# Reshaping a minibinder against a cupin domain

Our target is a bacterial cupin type-2 domain-containing protein.

Target sequence: MNLLHPLPLARHEESFTDILARPGLRIERIVSHGQVTPPDAPYDQSHEEWVLLLAGAARLWLEDHGEVALEPGDSLLIPAHVRHRVIYTQADPPTIWLAVHLEG

Starting minibinder: NSEDEKEREEYERILEEFIKDVKELKEDEELSFEEKLEKGREIIKKYYRKGLSPKMMFRFFDSQGLIPPDKKEEVREMLEEVARELESQ

Co-folded model of the target and the binder:
């Protein structure tokens, strides 16, 4: 399976595709076209999430670290209970992420 | 072009309504957990009909602390069930 293509045609929303789902572990591809986390609703997850940027570009804000810029090949571990926001995603070409959710 | 912009504006309007409804549910201190769960189910039905994806809605509920850690699989399954029920109508 190639994660960089084909991509969903819709560009007005992010797309989420399950790659692998098992008890305690989910791996998904995310495609973003400039979408960001609403400023008044930062994420605060009860589980760890590891993300890898595959294409495009992104910036995140993490409350315990500040802003982090990601280029293709960069990865980031988002600890449980750390508030965070995606504050920028490249729209064209789109941003492609691999997200690993450690829910166990 | 203007057709694509119109689609983005409509999606953002629906998303803004969804976020508002979830925040109101989150801040309602008079509801029990089971009452919040039932109202959450109604929110999911409402916005699935308006075109929001179950995965995005689950991620938002989870991001706002509305899903107890030991209930994540149960809630994920409920979202998928609701989506299947609405598609069969």
């Amino acid at each position: 399976m190639n994660l960089l293509h084909p991509l969903p045609l819709a560009r007005h929303e992010e797309s989420f595709t399950d790659i692998l789902a098992r008890p305690g572990l989910r791996i998904e591809r995310i495609v973003s076209h400039g979408q960001v986390t609403p400023p008044d609703a930062p994420y605060d997850q009860s589980h760890e999430e590891w993300v890898l940027l595959l294409a495009g570009a992104a910036r995140l804000w993490l409350e315990d670290h500040g802003e982090v810029a990601l280029e293709p090949g960069d990865s980031l571990l988002i600890p449980a209970h750390v508030r965070h926001r995606v504050i920028y995603t490249q729209a064209d070409p789109p941003t492609i992420w691999l997200a690993v959710h450690l829910e166990g | 072009n203007s057709e694509d912009e119109k689609e983005r504006e409509e999606y953002e309007r629906i998303l803004e309504e969804f976020i508002k409804d979830v925040k109101e549910l989150k801040e309602d201190e008079e509801l029990s957990f089971e009452e919040k769960l039932e109202k959450g189910r109604e929110i999911i039905k409402k916005y699935y009909r308006k075109g929001l994806s179950p995965k995005m809605m689950f991620r938002f509920f989870d991001s706002q602390g509305l899903i107890p850690p030991d209930k994540k699989e149960e809630v994920r399954e409920m979202l998928e069930e609701v989506a299947r029920e609405l598609e069969s109508q």

Every structure and binding effect here is predicted by computer; none is measured in a laboratory.

## Helix 3 and its neighbours

We begin with S63G, in the binder's helix 3. Ser63 rests against the target's Tyr43 and hydrogen-bonds, backbone to backbone, with its Asp44. Put simply, S63G is predicted to make this binder stick more tightly.

Glycine gives up the Tyr43 contact but keeps the backbone bond. Binder Arg59 gains a salt bridge to target Glu49, while binder Glu73 loses one to target Arg26. Perhaps the backbones come so close that a side chain gets in the way. This mutant becomes our baseline, the design we build on and compare against.

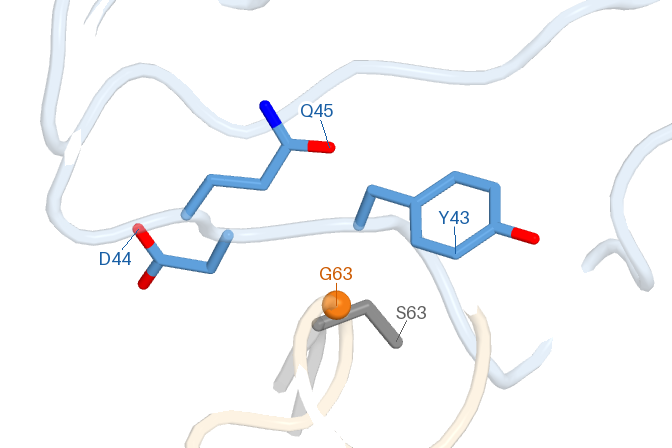
S63G beside target Tyr43, Asp44 and Gln45, with the old side chain gray, the new one orange and target residues blue. Each close-up shows one of several predicted models, with close polar atoms joined by dashes; the discussion ignores those that don't recur across predictions.

Now take R76Y, in helix 4. Arg76 forms a salt bridge with target Glu103, but also lies against target Arg26, another positive charge. Introduced into the binder, R76Y gives a predicted affinity that is about the same.

Tyrosine hydrogen-bonds to both residues and still leans on Arg26, which now pairs with binder Asp62. Losing a repulsion may offset losing an attraction. We keep the arginine.

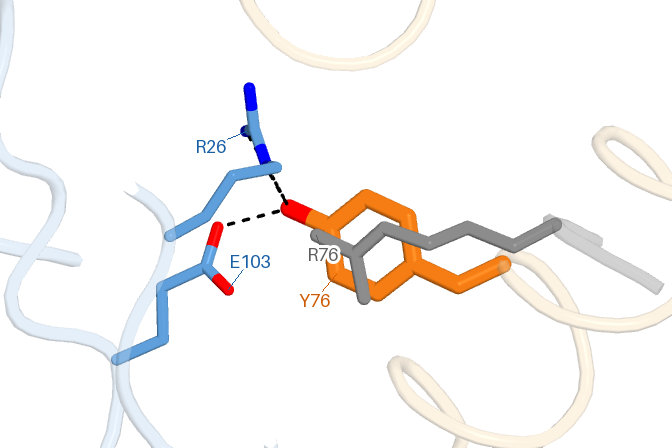
R76Y with target Arg26 and Glu103.

In helix 1, we try R8K/E27A. Arg8 only grazes target His12, and Glu27 has no lasting contact with the target. Following these swaps, computed binding is essentially unaltered.

Lys8 grazes the same histidine and Ala27 stays clear, so both positions look peripheral. The baseline stands.

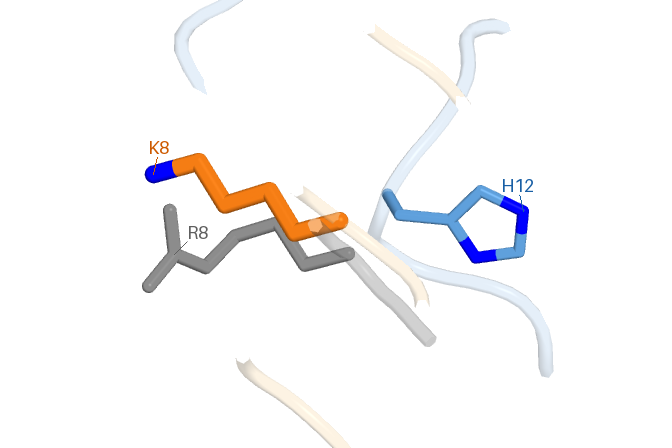
R8K near target His12.

What about G63Y? Gly63 holds target Asp44 through its backbone alone. Built from the baseline, this mutant is predicted to be the far weaker binder.

No reliable bound arrangement emerges, so we have no new contacts to read. A plausible explanation is that an aromatic ring cannot fit where the backbones meet. Glycine stays.

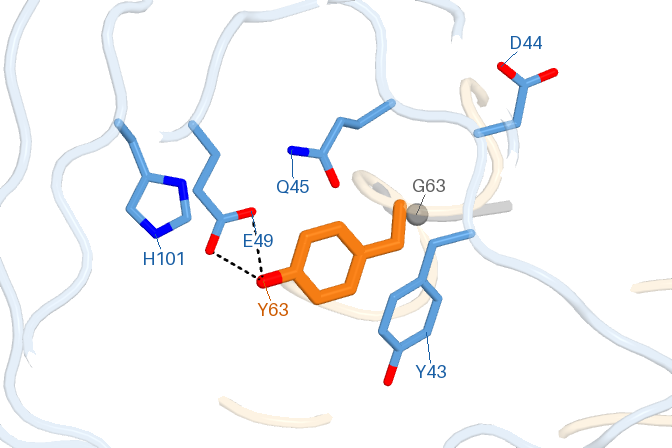
G63Y amid target Tyr43, Asp44, Gln45, Glu49 and His101.

Next comes Y11S/Q64V. Tyr11, in helix 1, lies against target His12 and Glu13. Gln64, in helix 3, touches target Ala41 and hydrogen-bonds to the backbone there and at Pro42. My expectation, from the computation, is that the pair weakens binding.

The binder's placement is again uncertain. Serine offers little packing surface, and valine's side chain cannot hydrogen-bond. Either loss could matter, and we adopt neither swap.

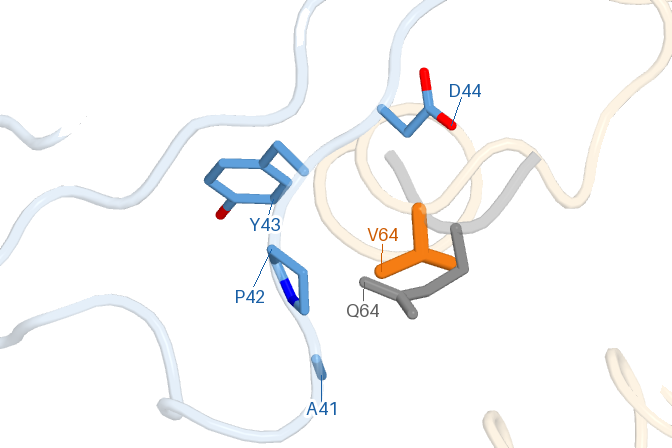
Q64V beside target Ala41, Pro42, Tyr43 and Asp44.

## The target's loops around Glu13 and Ala41

Consider E27A/M56N. Glu27, remember, has no steady partner on the target, while Met56, in helix 3, sits against target Phe16. This mutant's predicted affinity increases.

Asn56 nestles against target Glu13, hydrogen-bonding to it and to the backbone of Glu14. Binder Tyr11 and Ser53 also gain hydrogen bonds to Glu13, and binder Lys55 gains one to the backbone of Phe16. A small amide seems to organize a polar network here. Since E27A made no evident difference alongside R8K, I suspect M56N, though we haven't seen it alone. Both swaps enter the baseline.

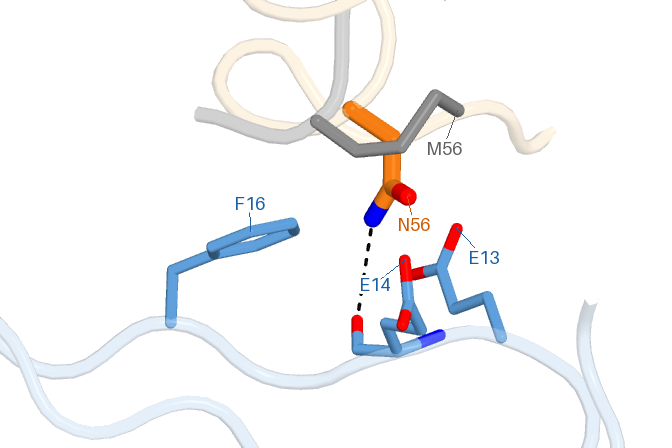
M56N with target Glu13, Glu14 and Phe16.

Over in helix 1, K23Y replaces a lysine that hydrogen-bonds to the backbone of target Asp40. In short, the modelled binder sticks much less tightly.

Tyr23 lies against target Ala41 instead. Meanwhile, binder Phe60 leaves target Tyr43, and target Glu13 loses its bond to binder Ser53 and its packing with Asn56. Such scattered losses suggest that the bulky ring shifts the whole binder. We discard it.

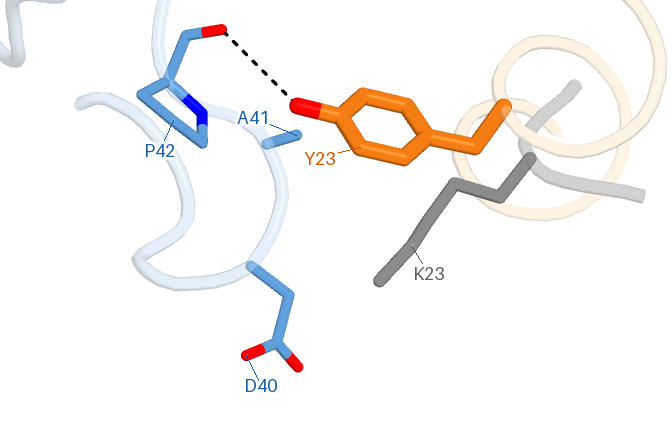
K23Y beside target Asp40, Ala41 and Pro42.

Now D62N/G63A, in helix 3. Asp62 sits near the similarly charged target Glu103, and Gly63 has its backbone bond to target Asp44. Introduced together, these swaps leave predicted affinity badly compromised.

Asn62 just brushes target His47. Ala63 keeps the backbone bond and meets target Tyr43, and binder Leu15 reaches target Pro38. But target Glu13 loses its bond to binder Tyr11 and its packing with Asn56. Even a methyl group may crowd position 63, although D62N could share the blame. Neither is kept.

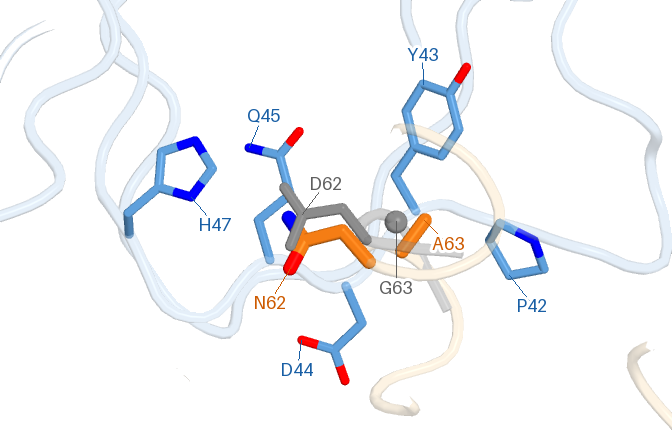
D62N/G63A with target Pro42, Tyr43, Asp44, Gln45 and His47.

With G63S, the original serine replaces the glycine bonded to target Asp44. Following this swap, predicted binding is sharply reduced.

The complex is too uncertain to interpret, but the result fits the idea that this spot has little room. The baseline keeps glycine.

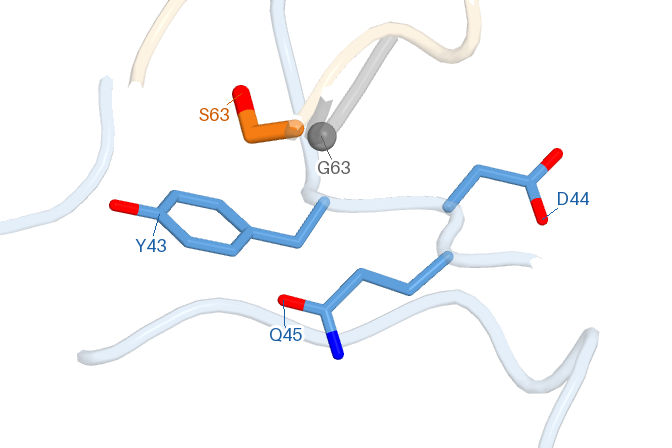
G63S near target Tyr43, Asp44 and Gln45.

Back in helix 1, we have L15Y/K23L. Leu15 makes no steady target contact, and Lys23 bonds to the backbone of target Asp40. This mutant, built from the baseline, is computed to be the stronger binder.

Tyr15 finds no lasting partner either, while Leu23 settles against target Ala41. So the lysine's hydrogen bond is dispensable. Tyrosine at 23 reached that alanine too, but the smaller leucine may fit without disturbing other contacts. We can't divide the credit, and both swaps go forward.

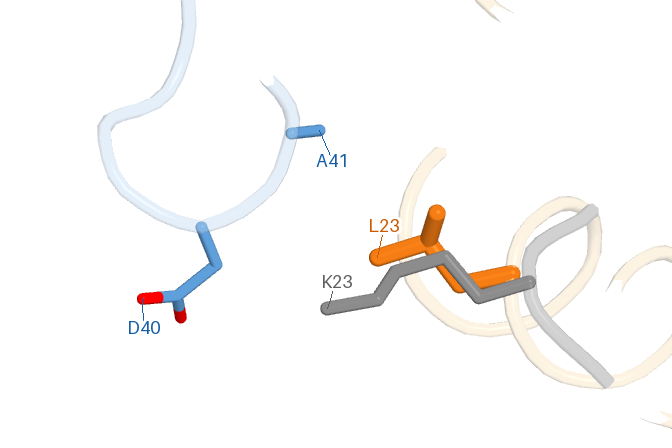
K23L with target Asp40 and Ala41.

## From the target's C-terminus to Phe16

Let's look at Y11L/P69Q. Tyr11 lies across target His12 and Glu13, hydrogen-bonding to the latter. Pro69, in a binder loop, skims target Ser46. My reading of the prediction is that these swaps weaken binding greatly.

Gln69 touches target Glu103 and bonds to the backbone there and at Gly104. Target Arg26 trades its salt bridge with binder Glu73 for one with Asp62. Leu11, however, keeps only His12, and Glu13 also loses the Ser53 bond and Asn56 packing. The new contacts probably cannot repay that damage. We drop both swaps.

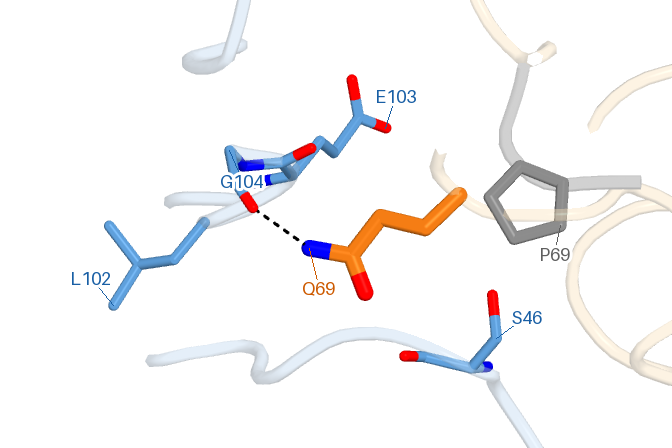
P69Q with target Ser46, Leu102, Glu103 and Gly104.

Then there is N56K/E73D. Asn56 holds target Glu13 and the backbone of Glu14. Glu73, in helix 4, pairs with target Arg26 in this baseline, close to the target's negative Glu103. The mutant's computed affinity decreases.

Asp73 preserves the salt bridge. Lys56 forms one with Glu14 and touches target Phe16, and binder Arg8 settles on target His12. Yet the asparagine's hydrogen bonds are gone, along with those from binder Ser53 and Lys55. That network may be worth more than a new charge pair, though E73D could contribute. The baseline is unchanged.

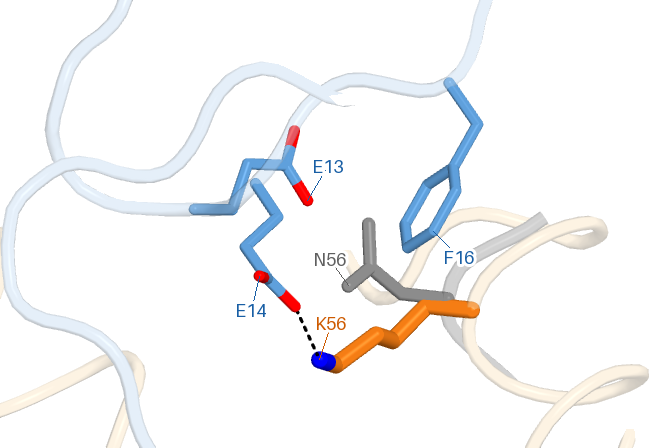
N56K beside target Glu13, Glu14 and Phe16.

R59F changes a helix 3 arginine that rests on target Phe16 and forms a salt bridge with target Glu28. Put plainly, this binder is expected to stick far less tightly.

Phenylalanine contacts target Phe16, Ile30 and Tyr43, which sounds attractive. But the salt bridge disappears, as does binder Asn56's packing against target Glu13. This partly acidic site probably needs charge as well as hydrophobic surface. Arginine stays.

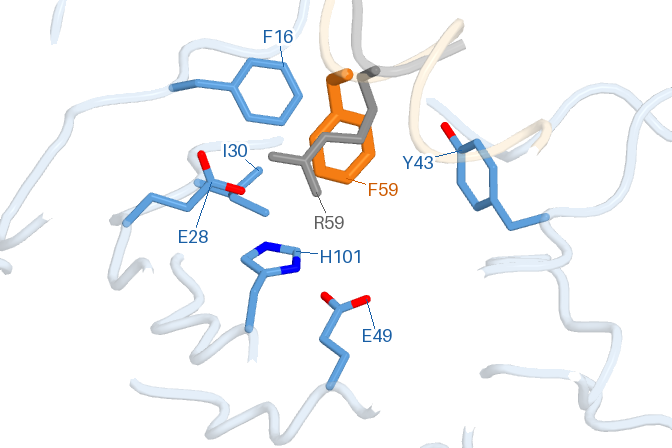
R59F among target Phe16, Glu28, Ile30, Tyr43, Glu49 and His101.

## Helix 3, its preceding loop and helix 1

Here is G63S on the present baseline, where Gly63 still bonds to target Asp44. Introduced into this binder, it gives a modelled affinity that is severely compromised.

This time we can inspect the complex. Ser63 keeps the backbone bond and touches target Tyr43, while target Glu13 loses its bond to binder Ser53 and its packing with Asn56. A side chain here may act as a wedge, loosening contacts elsewhere. We retain glycine.

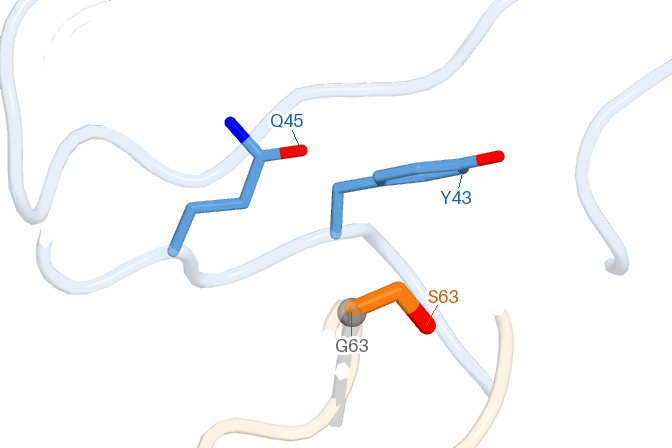
G63S with target Tyr43 and Gln45.

L52I lies in the loop before helix 3, where Leu52 has no steady contact with the target. Following this swap, predicted binding is enhanced.

Ile52 hardly reaches target Glu13, but its neighbour Ser53 now bonds to that glutamate through its own backbone too. Isoleucine branches close to the main chain and may favor a suitable loop shape. It joins the baseline.

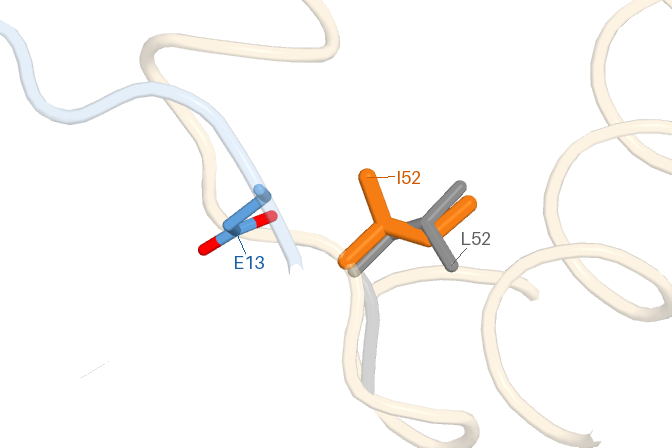
L52I near target Glu13.

Now E7M, at a helix 1 glutamate with no consistent target contact. This mutant's predicted affinity is roughly maintained.

Methionine finds no partner either, presumably because the position is outside the interface. We leave the swap out.

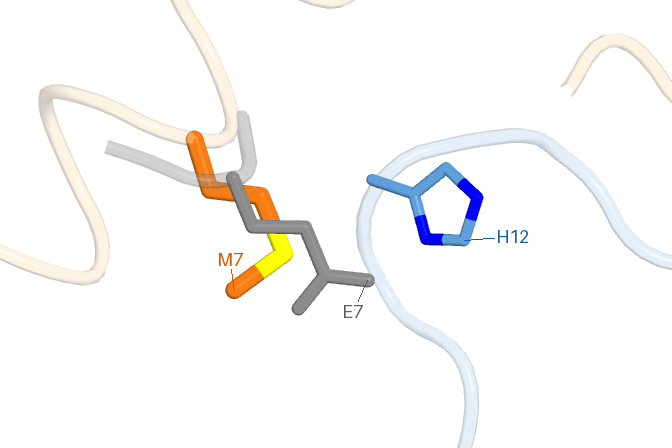
E7M near target His12.

## The whole interface

The best design carries L15Y/K23L/E27A/L52I/M56N/S63G. It is predicted to bind far better than the starting design, and its interface is modelled with confidence.

Final sequence: NSEDEKEREEYERIYEEFIKDVLELKADEELSFEEKLEKGREIIKKYYRKGISPKNMFRFFDGQGLIPPDKKEEVREMLEEVARELESQ

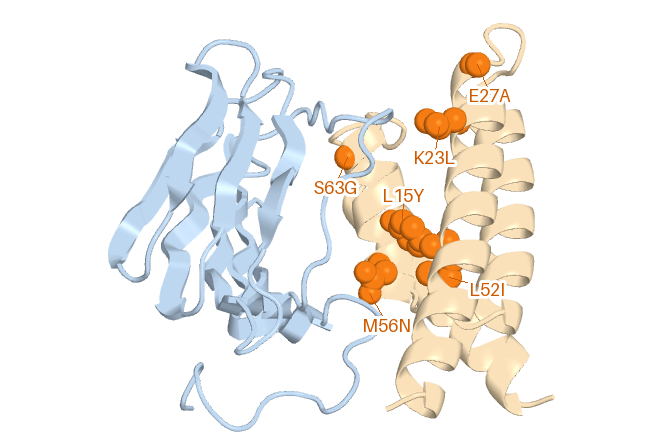
The final complex, with the target pale blue, the binder pale orange and side chains that differ from the start as orange spheres.

So what does this target want? The predictions favor glycine at binder position 63, against the backbone of target Asp44, and arginine at 59, beside target Phe16 and nearby acids. They favor hydrogen-bonding groups around target Glu13, supplied by binder Tyr11, Ser53 and Asn56, with Ile52 alongside. Leucine at 23, tested only together with Tyr15, appears to suit target Ala41.

Other contacts complete the modelled interface, though their individual worth is untested. The binder's hydrophobic Ile19 and Phe60 cover target Pro38, and its Gln64 bonds to that loop's backbone. Binder Lys55, Lys72 and Glu73 meet target Asp18, His47 and Arg26, respectively. At binder position 76, arginine and tyrosine do about equally well.

The predictions argue against adding a side chain at 63, or putting tyrosine at 23 or phenylalanine at 59. They also disfavor gaining contacts at the expense of the network around target Glu13, which frays in every weakened mutant whose contacts we can read.